# Side-chain swaps in an antibody Fv modelled against excisionase

The target was excisionase from Pseudoalteromonas ulvae.

Target sequence: MKMDALNISTPLLNEILDNLVRTRVESLPKSETLPKRVYCEHYQTTAEAIRKRLSTGVWQMGVHVLKVDGAGEFIDLRAVDAWVRKQGKSCHAA

Starting Fv, numbered sequentially along each chain: VH: QVQLQQSDAELVKPGASVKISCKASGYDYDVDATHWAKQKPEQGLEWIGYIFPDDGTTKYNEKFKGKATLTADKSSSTAYMQLNSLTSEDSAVYFCKRDWKSHWGQGTTLTVSS VL: DIQMTQSPASLSVSVGETVTITCRASENIERYLAWYQQKQGKSPQLLVYAASNLADGVPSRFSGSGSGTQYSLKINSLQSEDFGSYYCQHADNNHTTFGGGTRLEIK

Computed backbone of the complex, before any changes:
């Protein structure tokens, strides 16, 4: 049987597409960490800037940056997001 | 392989100034902040401040503003801490450190005695 | 400023015992805490960072834990080389503060 693609209304087609997109997105793995190199490329920063944050305690090894034996360093995106939100609150919403 | 070699112990009189050195090797000196701490036997450890050697940016514990001055020389990988207007309360062991928690120098004993 | 209260100030124990040292912060420090061991006449050595991560080369008999305002260092099955002083340290963008220290002595 060939479905004549011609009986589907525009609202129904949009609903099907929305459901397909939502299902596809929900099936993708979520990542809350990035390799440090990938983080730097995506957020337009440098390994040097991250080292400076770590050396003063602005960021913490084991919190914002995770060292994984044999795999290198990763950025914990949830920890970074919390840090960003905390800085915004310190400014008292100008 | 990371090493922080501090200058020798100092014996000085009240009112004098002293400059303690900290020579670093085995890491990228310019990028990491060099921290300083004070240790008295009966009072434990206190953080003094840090310096970034690349641009000279400093931050001080308020207790040590005016007492301590931090400088760095990139070309020799050496940080300096000058202590002014010395009193017996300044008698302590002083440490330099790579970043806030990592490697420590061997310490420099300062004795302020009349 | 954040105050760090470390307890006990001193402790006399035997080899093989289990020891717990605590640090209490005056406000939530979000696990931004390190532990150090200092043997007499030596500089401090890092044991634990981010409250619970062992530094490289630290024996597994050491462990850190805690969150919020309360943190602990535990030493299982104490060895003779574990005697000395222990310090906690908090650091963030604003300040760094040490605990008052704990002297661990052989009984």
């Amino acid at each position: 049987m060939k479905m004549d693609a011609l009986n589907i209304s525009t609202p129904l087609l949009n609903e099907i597409l929305d459901n397909l997109v939502r299902t596809r997105v929900e099936s993708l793995p979520k990542s809350e960490t990035l390799p440090k190199r990938v983080y730097c490329e995506h957020y337009q920063t440098t390994a040097e800037a991250i080292r400076k944050r770590l050396s003063t305690g602005v960021w913490q090894m084991g919190v914002h940056v995770l060292k994984v034996d044999g795999a290198g360093e990763f950025i914990d995106l949830r920890a970074v997001d919390a840090w960003v939100r905390k800085q915004g609150k310190s400014c008292h919403a100008a | 392989q990371v090493q922080l070699q501090q200058s020798d112990a100092e014996l000085v009189k009240p009112g004098a100034s002293v400059k303690i050195s900290c020579k670093a090797s085995g890491y990228d000196y310019d990028v990491d902040a060099t921290h300083w701490a004070k240790q008295k036997p009966e009072q434990g450890l206190e953080w003094i401040g840090y310096i970034f050697p690349d641009d000279g940016t400093t931050k001080y514990n308020e207790k040590f503003k005016g007492k301590a001055t931090l400088t760095a020389d990139k070309s020799s990988s050496t940080a300096y801490m000058q202590l002014n207007s010395l009193t017996s309360e300044d008698s302590a062991v002083y440490f330099c450190k790579r970043d806030w928690k990592s490697h420590w120098g061997q310490g420099t004993t300062l004795t302020v005695s009349s | 400023d954040i105050q760090m209260t470390q307890s006990p100030a001193s402790l006399s124990v035997s080899v093989g015992e289990t020891v717990t040292i605590t640090c209490r912060a005056s406000e939530n420090i979000e696990r931004y805490l390190a532990w150090y061991q200092q043997k007499q006449g030596k500089s401090p050595q890092l044991l634990v960072y981010a409250a619970s991560n062992l530094a490289d080369g630290v024996p597994s008999r050491f462990s850190g834990s805690g969150s919020g305002t309360q943190y602990s260092l535990k030493i299982n099955s104490l060895q003779s080389e574990d005697f000395g002083s222990y310090y906690c340290q908090h650091a963030d963008n604003n300040h760094t503060t040490f605990g008052g220290g704990t002297r661990l002595e052989i009984k």

All structures and effects on binding described here came from computation rather than experiment.

## 1. VH D28T

The first variant replaced VH Asp28, a CDR-H1 residue with no stable target contact. Predicted affinity rose, and this became the working design. Thr28 only grazed target Arg51, but VH Asp30 gained a salt bridge to that arginine, and two close like-charge pairings across the interface disappeared. The benefit was probably indirect, arising from how neighboring residues settled.

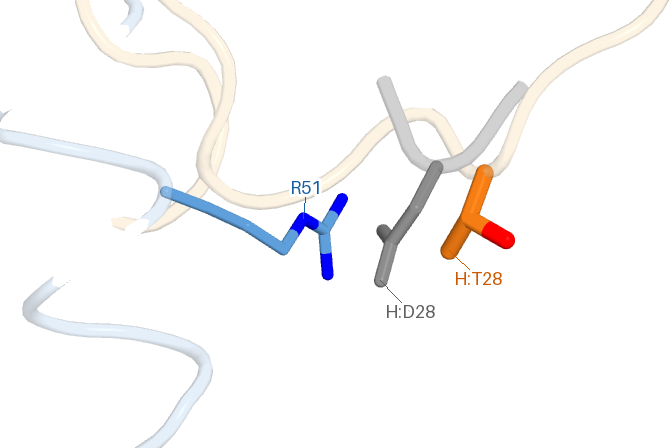
VH D28T near target Arg51, with the old side chain gray, the new one orange and target residues blue. Only one of the repeated predictions is pictured each time, with dashes for its possible hydrogen bonds; the discussion ignores those that don't recur across predictions.

## 2. VL N93S

VL Asn93 in CDR-L3 rested against target Val58. Swapping it for serine left predicted affinity essentially unchanged, and asparagine was retained. Serine made the same contact, suggesting that the amide was dispensable.

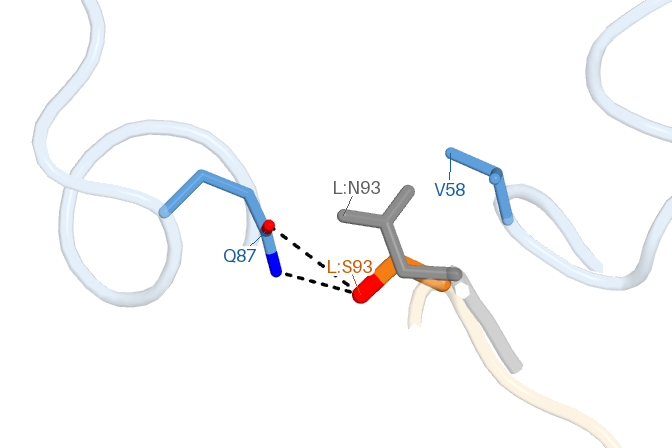
VL N93S with target Val58 and Gln87.

## 3. VH D30N and VL E30V

VH Asp30 formed a salt bridge with target Arg51 while lying near target Glu48, and VL Glu30 in CDR-L1 paired with target Lys86. The double swap was inferior by the score. Neither neutral replacement kept a steady contact, so the lost charge pairs were a likely cause, although their contributions could not be separated.

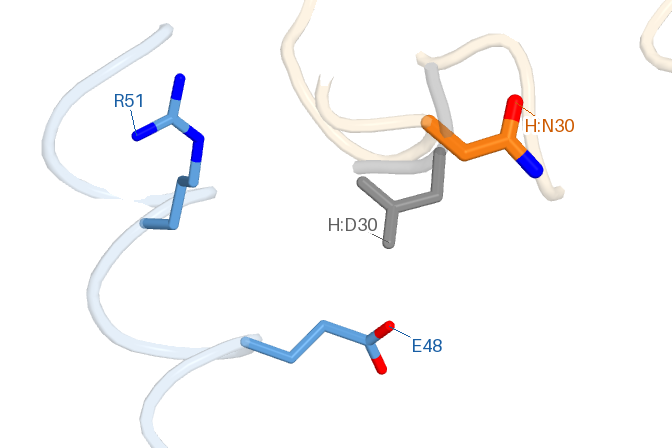
VH D30N with target Glu48 and Arg51.

## 4. VH D30E, H35M and D54T

VH Asp30 and Asp54 (CDR-H2) paired with target Arg51 and Lys52, respectively, while VH His35 (CDR-H1) hydrogen-bonded to the backbone of target Ser55. Predicted affinity fell sharply when all three were replaced. The complex could not be modelled reliably, leaving the new contacts unknown.

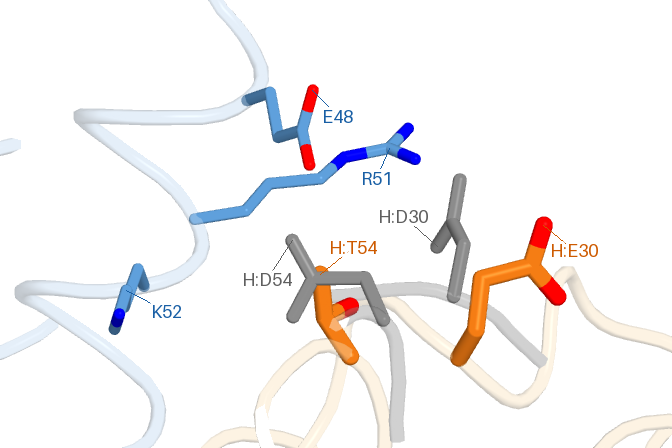
VH D54T and D30E with target Glu48, Arg51 and Lys52.

## 5. VH D30I

This swap changed only VH Asp30, the partner of target Arg51. It was predicted to diminish binding. Isoleucine found no lasting contact, and although VH Tyr29 now lay against Arg51, that packing apparently did not make up for the salt bridge.

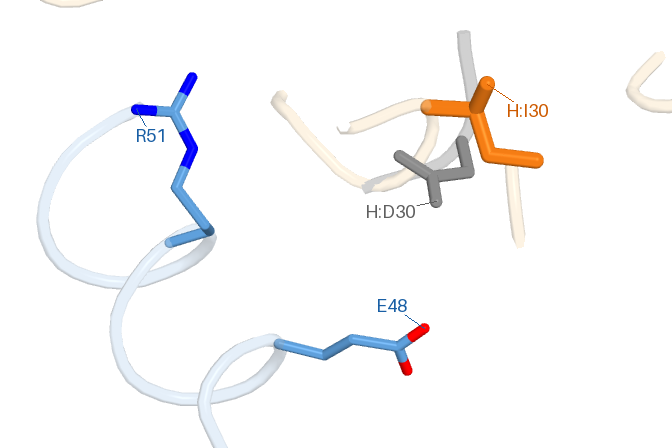
VH D30I with target Glu48 and Arg51.

## 6. VH D99L with VL N28W and E30Q

VH Asp99 in CDR-H3 touched target Ser55, VL Asn28 had no regular partner, and VL Glu30 paired with target Lys86. The variant was far inferior by the score. No dependable binding geometry emerged, so contacts could not explain the loss.

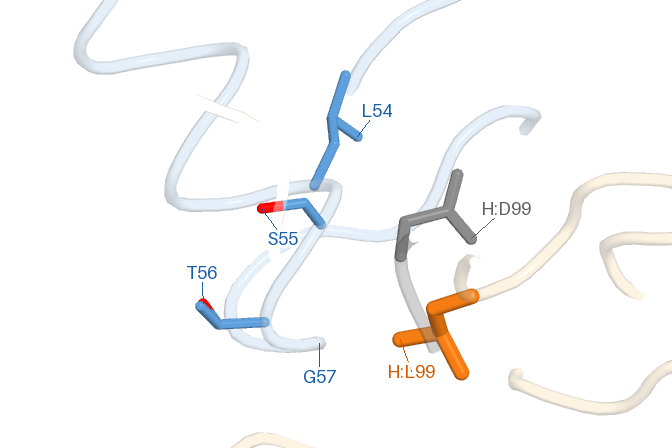
VH D99L with target Leu54, Ser55, Thr56 and Gly57.

## 7. VH K101E and VL N93G

VH Lys101 in CDR-H3 brushed target Met61, and VL Asn93 lay against target Val58. Together the swaps were predicted to boost binding, and both entered the working design. VH Glu101 only skimmed target Gln60, whereas VL Gly93 formed a backbone-to-backbone hydrogen bond with target Thr56. Glycine's flexibility may have allowed a bond that serine had not made, though the charge reversal could also have contributed.

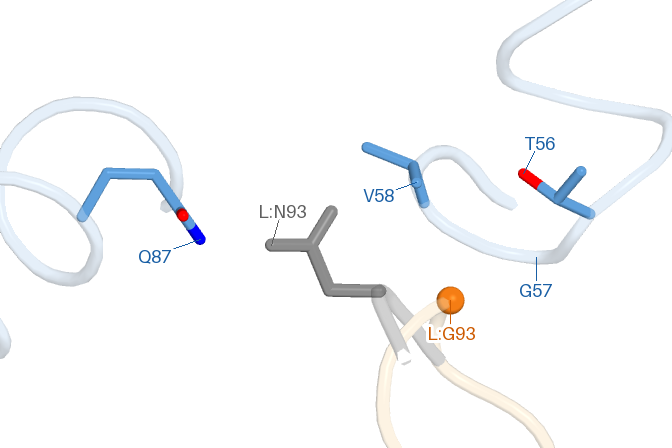
VL N93G with target Thr56, Gly57, Val58 and Gln87.

## 8. VH H35L, F52Y and D54G

VH His35 bonded to the backbone of target Ser55, VH Phe52 in CDR-H2 covered target Lys52 and Thr56, and VH Asp54 paired with that lysine. Predicted affinity fell steeply. Tyrosine preserved the ring's contacts, but leucine and glycine made no stable ones, the Fv shifted, and VH Val31 lost its packing. Removing two polar anchors plausibly loosened the fit.

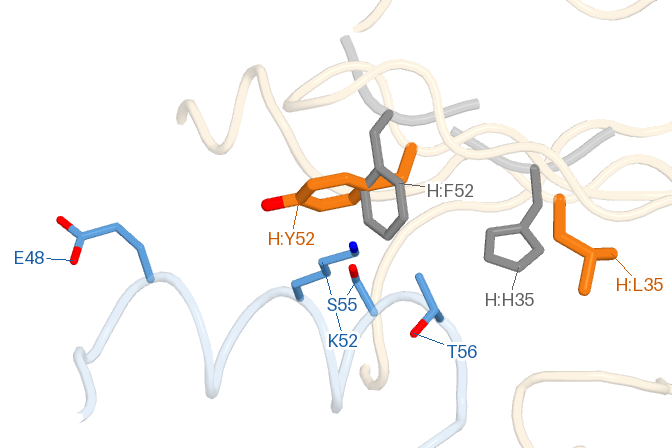
VH F52Y and H35L with target Glu48, Lys52, Ser55 and Thr56.

## 9. VH V31T and VL D92S

VH Val31 in CDR-H1 nestled against Glu48, Arg51 and Lys52 on a target helix, while VL Asp92 in CDR-L3 lightly touched target Thr56, Gly57 and Val58. By the score, this variant was markedly inferior. VL Ser92 kept the light contacts, but VH Thr31 reached only Glu48. A hydroxyl may suit the aliphatic stems of these charged residues less well than valine's methyl, although neither swap was tested alone.

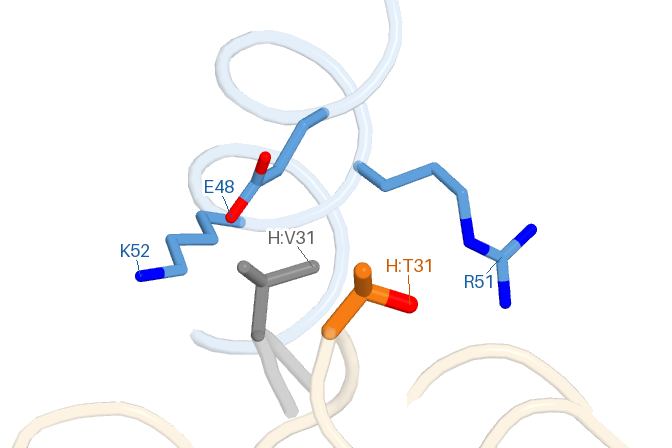
VH V31T with target Glu48, Arg51 and Lys52.

## 10. VH D54K with VL Y32L and D92G

VH Asp54 paired with target Lys52, and VL Asp92 skirted target residues 56 to 58. VL Tyr32 in CDR-L1 contacted target Gln60, Val63 and His64, hydrogen-bonding to the last. The swaps were predicted to diminish binding greatly. VH Lys54 bridged to target Glu48 instead, VL Leu32 lost His64, and VL Gly92 grazed only target Gly57. The new salt bridge seemingly could not offset the losses.

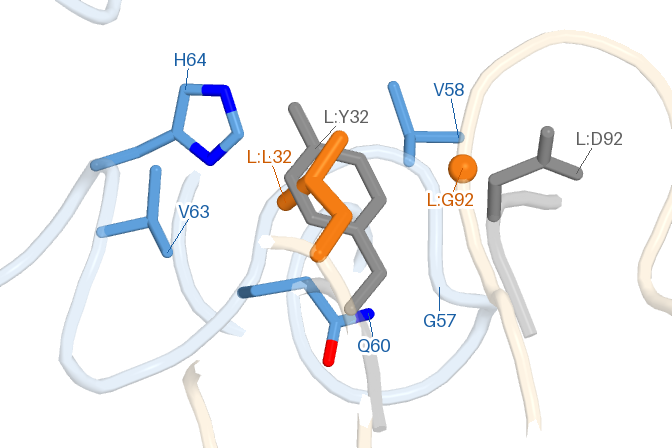
VL Y32L and D92G with target Gly57, Val58, Gln60, Val63 and His64.

## 11. VH D54F

Here VH Asp54, the salt-bridge partner of target Lys52, was replaced alone. Predicted affinity fell by a wide margin. Phenylalanine made no persistent contact, and VH Val31 and Phe52 each lost some packing. The carboxylate therefore appeared to help seat its neighbors on the helix, consistent with the earlier variants that removed it.

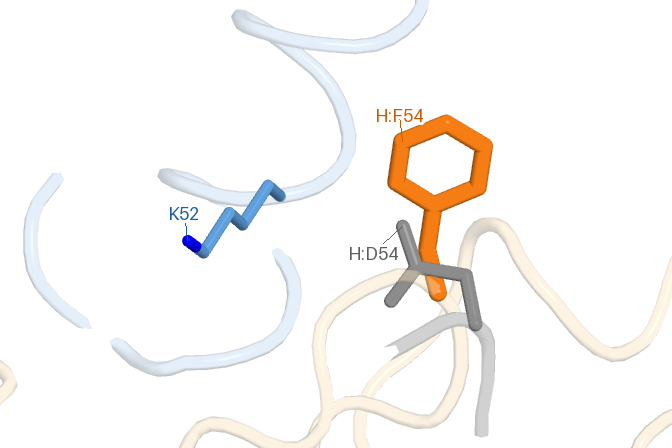
VH D54F with target Lys52.

## 12. VH V31D and T57E

VH Val31 sat against target Glu48, Arg51 and Lys52, whereas VH Thr57 in CDR-H2 had no steady partner. This pair of swaps proved inferior by the score. VH Glu57 remained unengaged, and VH Asp31 touched only Glu48, bringing two negative charges together. Repulsion and reduced packing were the likely costs.

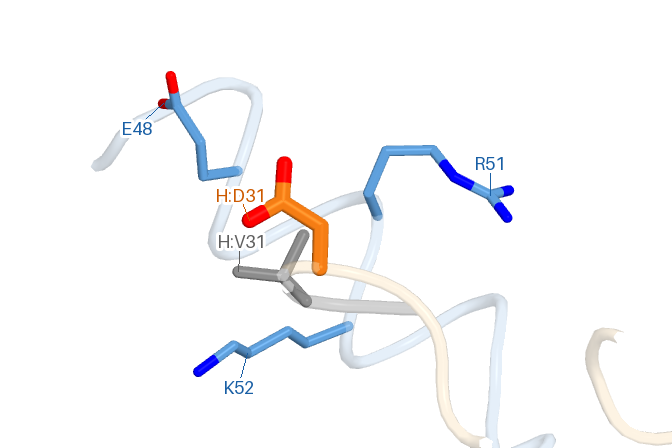
VH V31D with target Glu48, Arg51 and Lys52.

## 13. VH V31W and VL A50L

Larger side chains replaced VH Val31, on the target helix, and VL Ala50 in CDR-L2, which touched target Gly62. A large fall in predicted affinity followed. VH Trp31 kept target Glu48 and Lys52 but lost Arg51. VL Leu50 added target Val63, while VL Tyr32 and Tyr49 parted from target His64 and Met61, respectively. Bulk at either site may have disturbed a close fit.

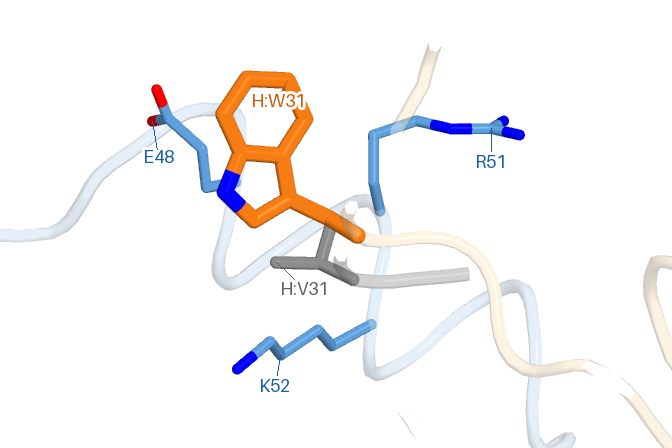
VH V31W with target Glu48, Arg51 and Lys52.

## 14. VH F52D

The ring of VH Phe52 lay across target Lys52 and Thr56. With aspartate there, predicted affinity held about level, and the working design kept phenylalanine. VH Asp52 gave up Thr56 but formed a salt bridge to Lys52, while VH Asp55 lost its own bridge to that lysine. The gains and losses probably cancelled.

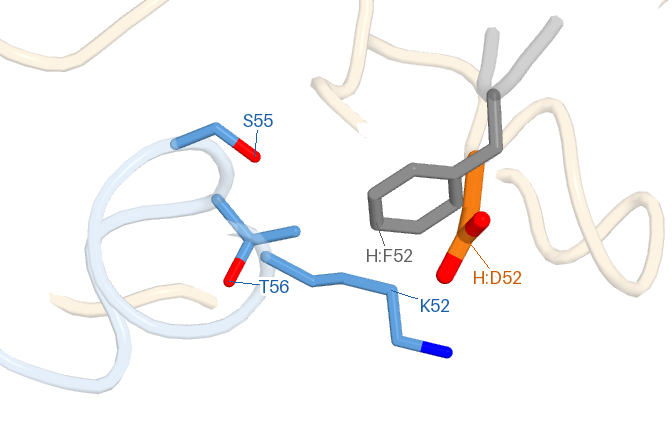
VH F52D with target Lys52, Ser55 and Thr56.

## 15. VH V31F, Y50N and D99I

VH Val31 contacted target Glu48, Arg51 and Lys52, VH Tyr50 in CDR-H2 leaned on target Thr56, and VH Asp99 met target Ser55. Replacing all three was predicted to diminish binding severely. The Fv could not be placed with confidence, so the structural cause remained unresolved.

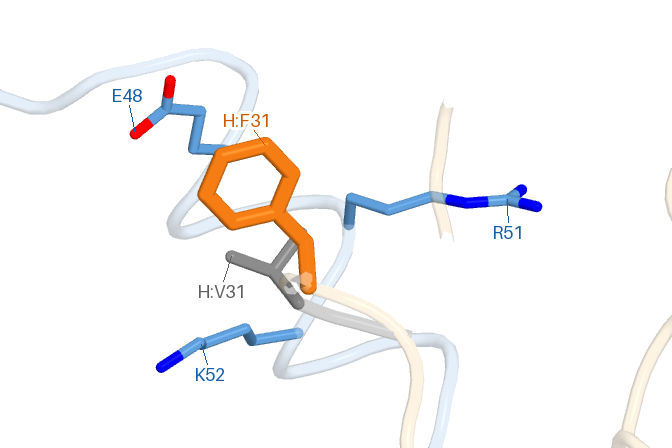
VH V31F with target Glu48, Arg51 and Lys52.

## 16. VH Y29D with VL A91T and H95N

VH Tyr29 in CDR-H1 and VL His95 in CDR-L3 lacked stable contacts, while the backbone of VL Ala91 hydrogen-bonded to target Gln60. Predicted affinity rose, and all three swaps were kept. VH Asp29 formed a salt bridge with target Arg51, VL Thr91 preserved the backbone bond, and VL Asn95 stayed unengaged. The new charge pair was the most evident explanation, but it was not isolated, and other contacts also rearranged.

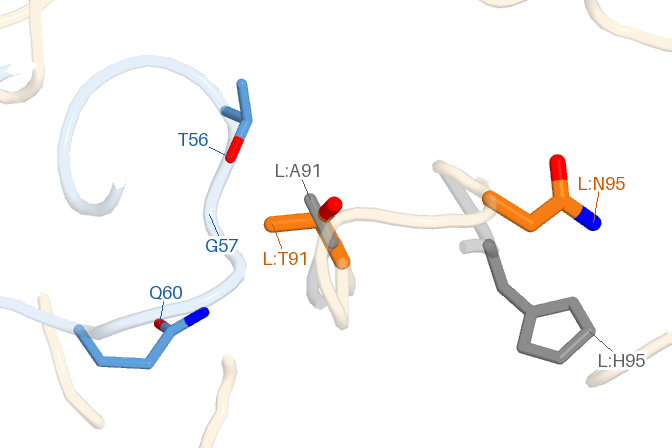
VL A91T and H95N with target Thr56, Gly57 and Gln60.

## The final design and what the predictions favored

Variant 16 was the best overall, carrying VH D28T, Y29D and K101E with VL A91T, N93G and H95N. It was far superior to the starting Fv by the score, although its interface was predicted with only moderate confidence.

Final sequence: VH: QVQLQQSDAELVKPGASVKISCKASGYTDDVDATHWAKQKPEQGLEWIGYIFPDDGTTKYNEKFKGKATLTADKSSSTAYMQLNSLTSEDSAVYFCKRDWESHWGQGTTLTVSS VL: DIQMTQSPASLSVSVGETVTITCRASENIERYLAWYQQKQGKSPQLLVYAASNLADGVPSRFSGSGSGTQYSLKINSLQSEDFGSYYCQHTDGNNTTFGGGTRLEIK

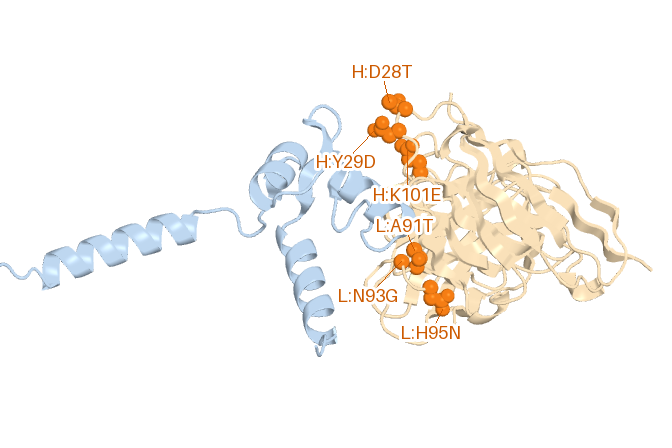
The final complex, with the target pale blue, the binder pale orange and side chains that differ from the start as orange spheres.

The predictions favored acidic side chains facing the target helix's basic residues: VH Asp29 and Asp32 at Arg51, and especially VH Asp54 at Lys52. Beside them, small, nonpolar VH Val31 appeared to fit best, although it was never changed alone. VH Ala33 and His35 hydrogen-bonded to target Ser55, VH position 52 accepted either a ring or a carboxylate, and the untested VH Trp100 lay against target Leu54, Met61 and Lys67.

Along target residues 60 to 64, the favored designs kept aromatic, hydrogen-bonding VL Tyr32 and compact VL Ala50, while glycine at VL position 93 may have helped nearby. The predictions argued against removing aspartates engaged with the helix and, with less certainty, against nonpolar replacements for VH His35, polarity or bulk at VH position 31, and bulk at VL position 50.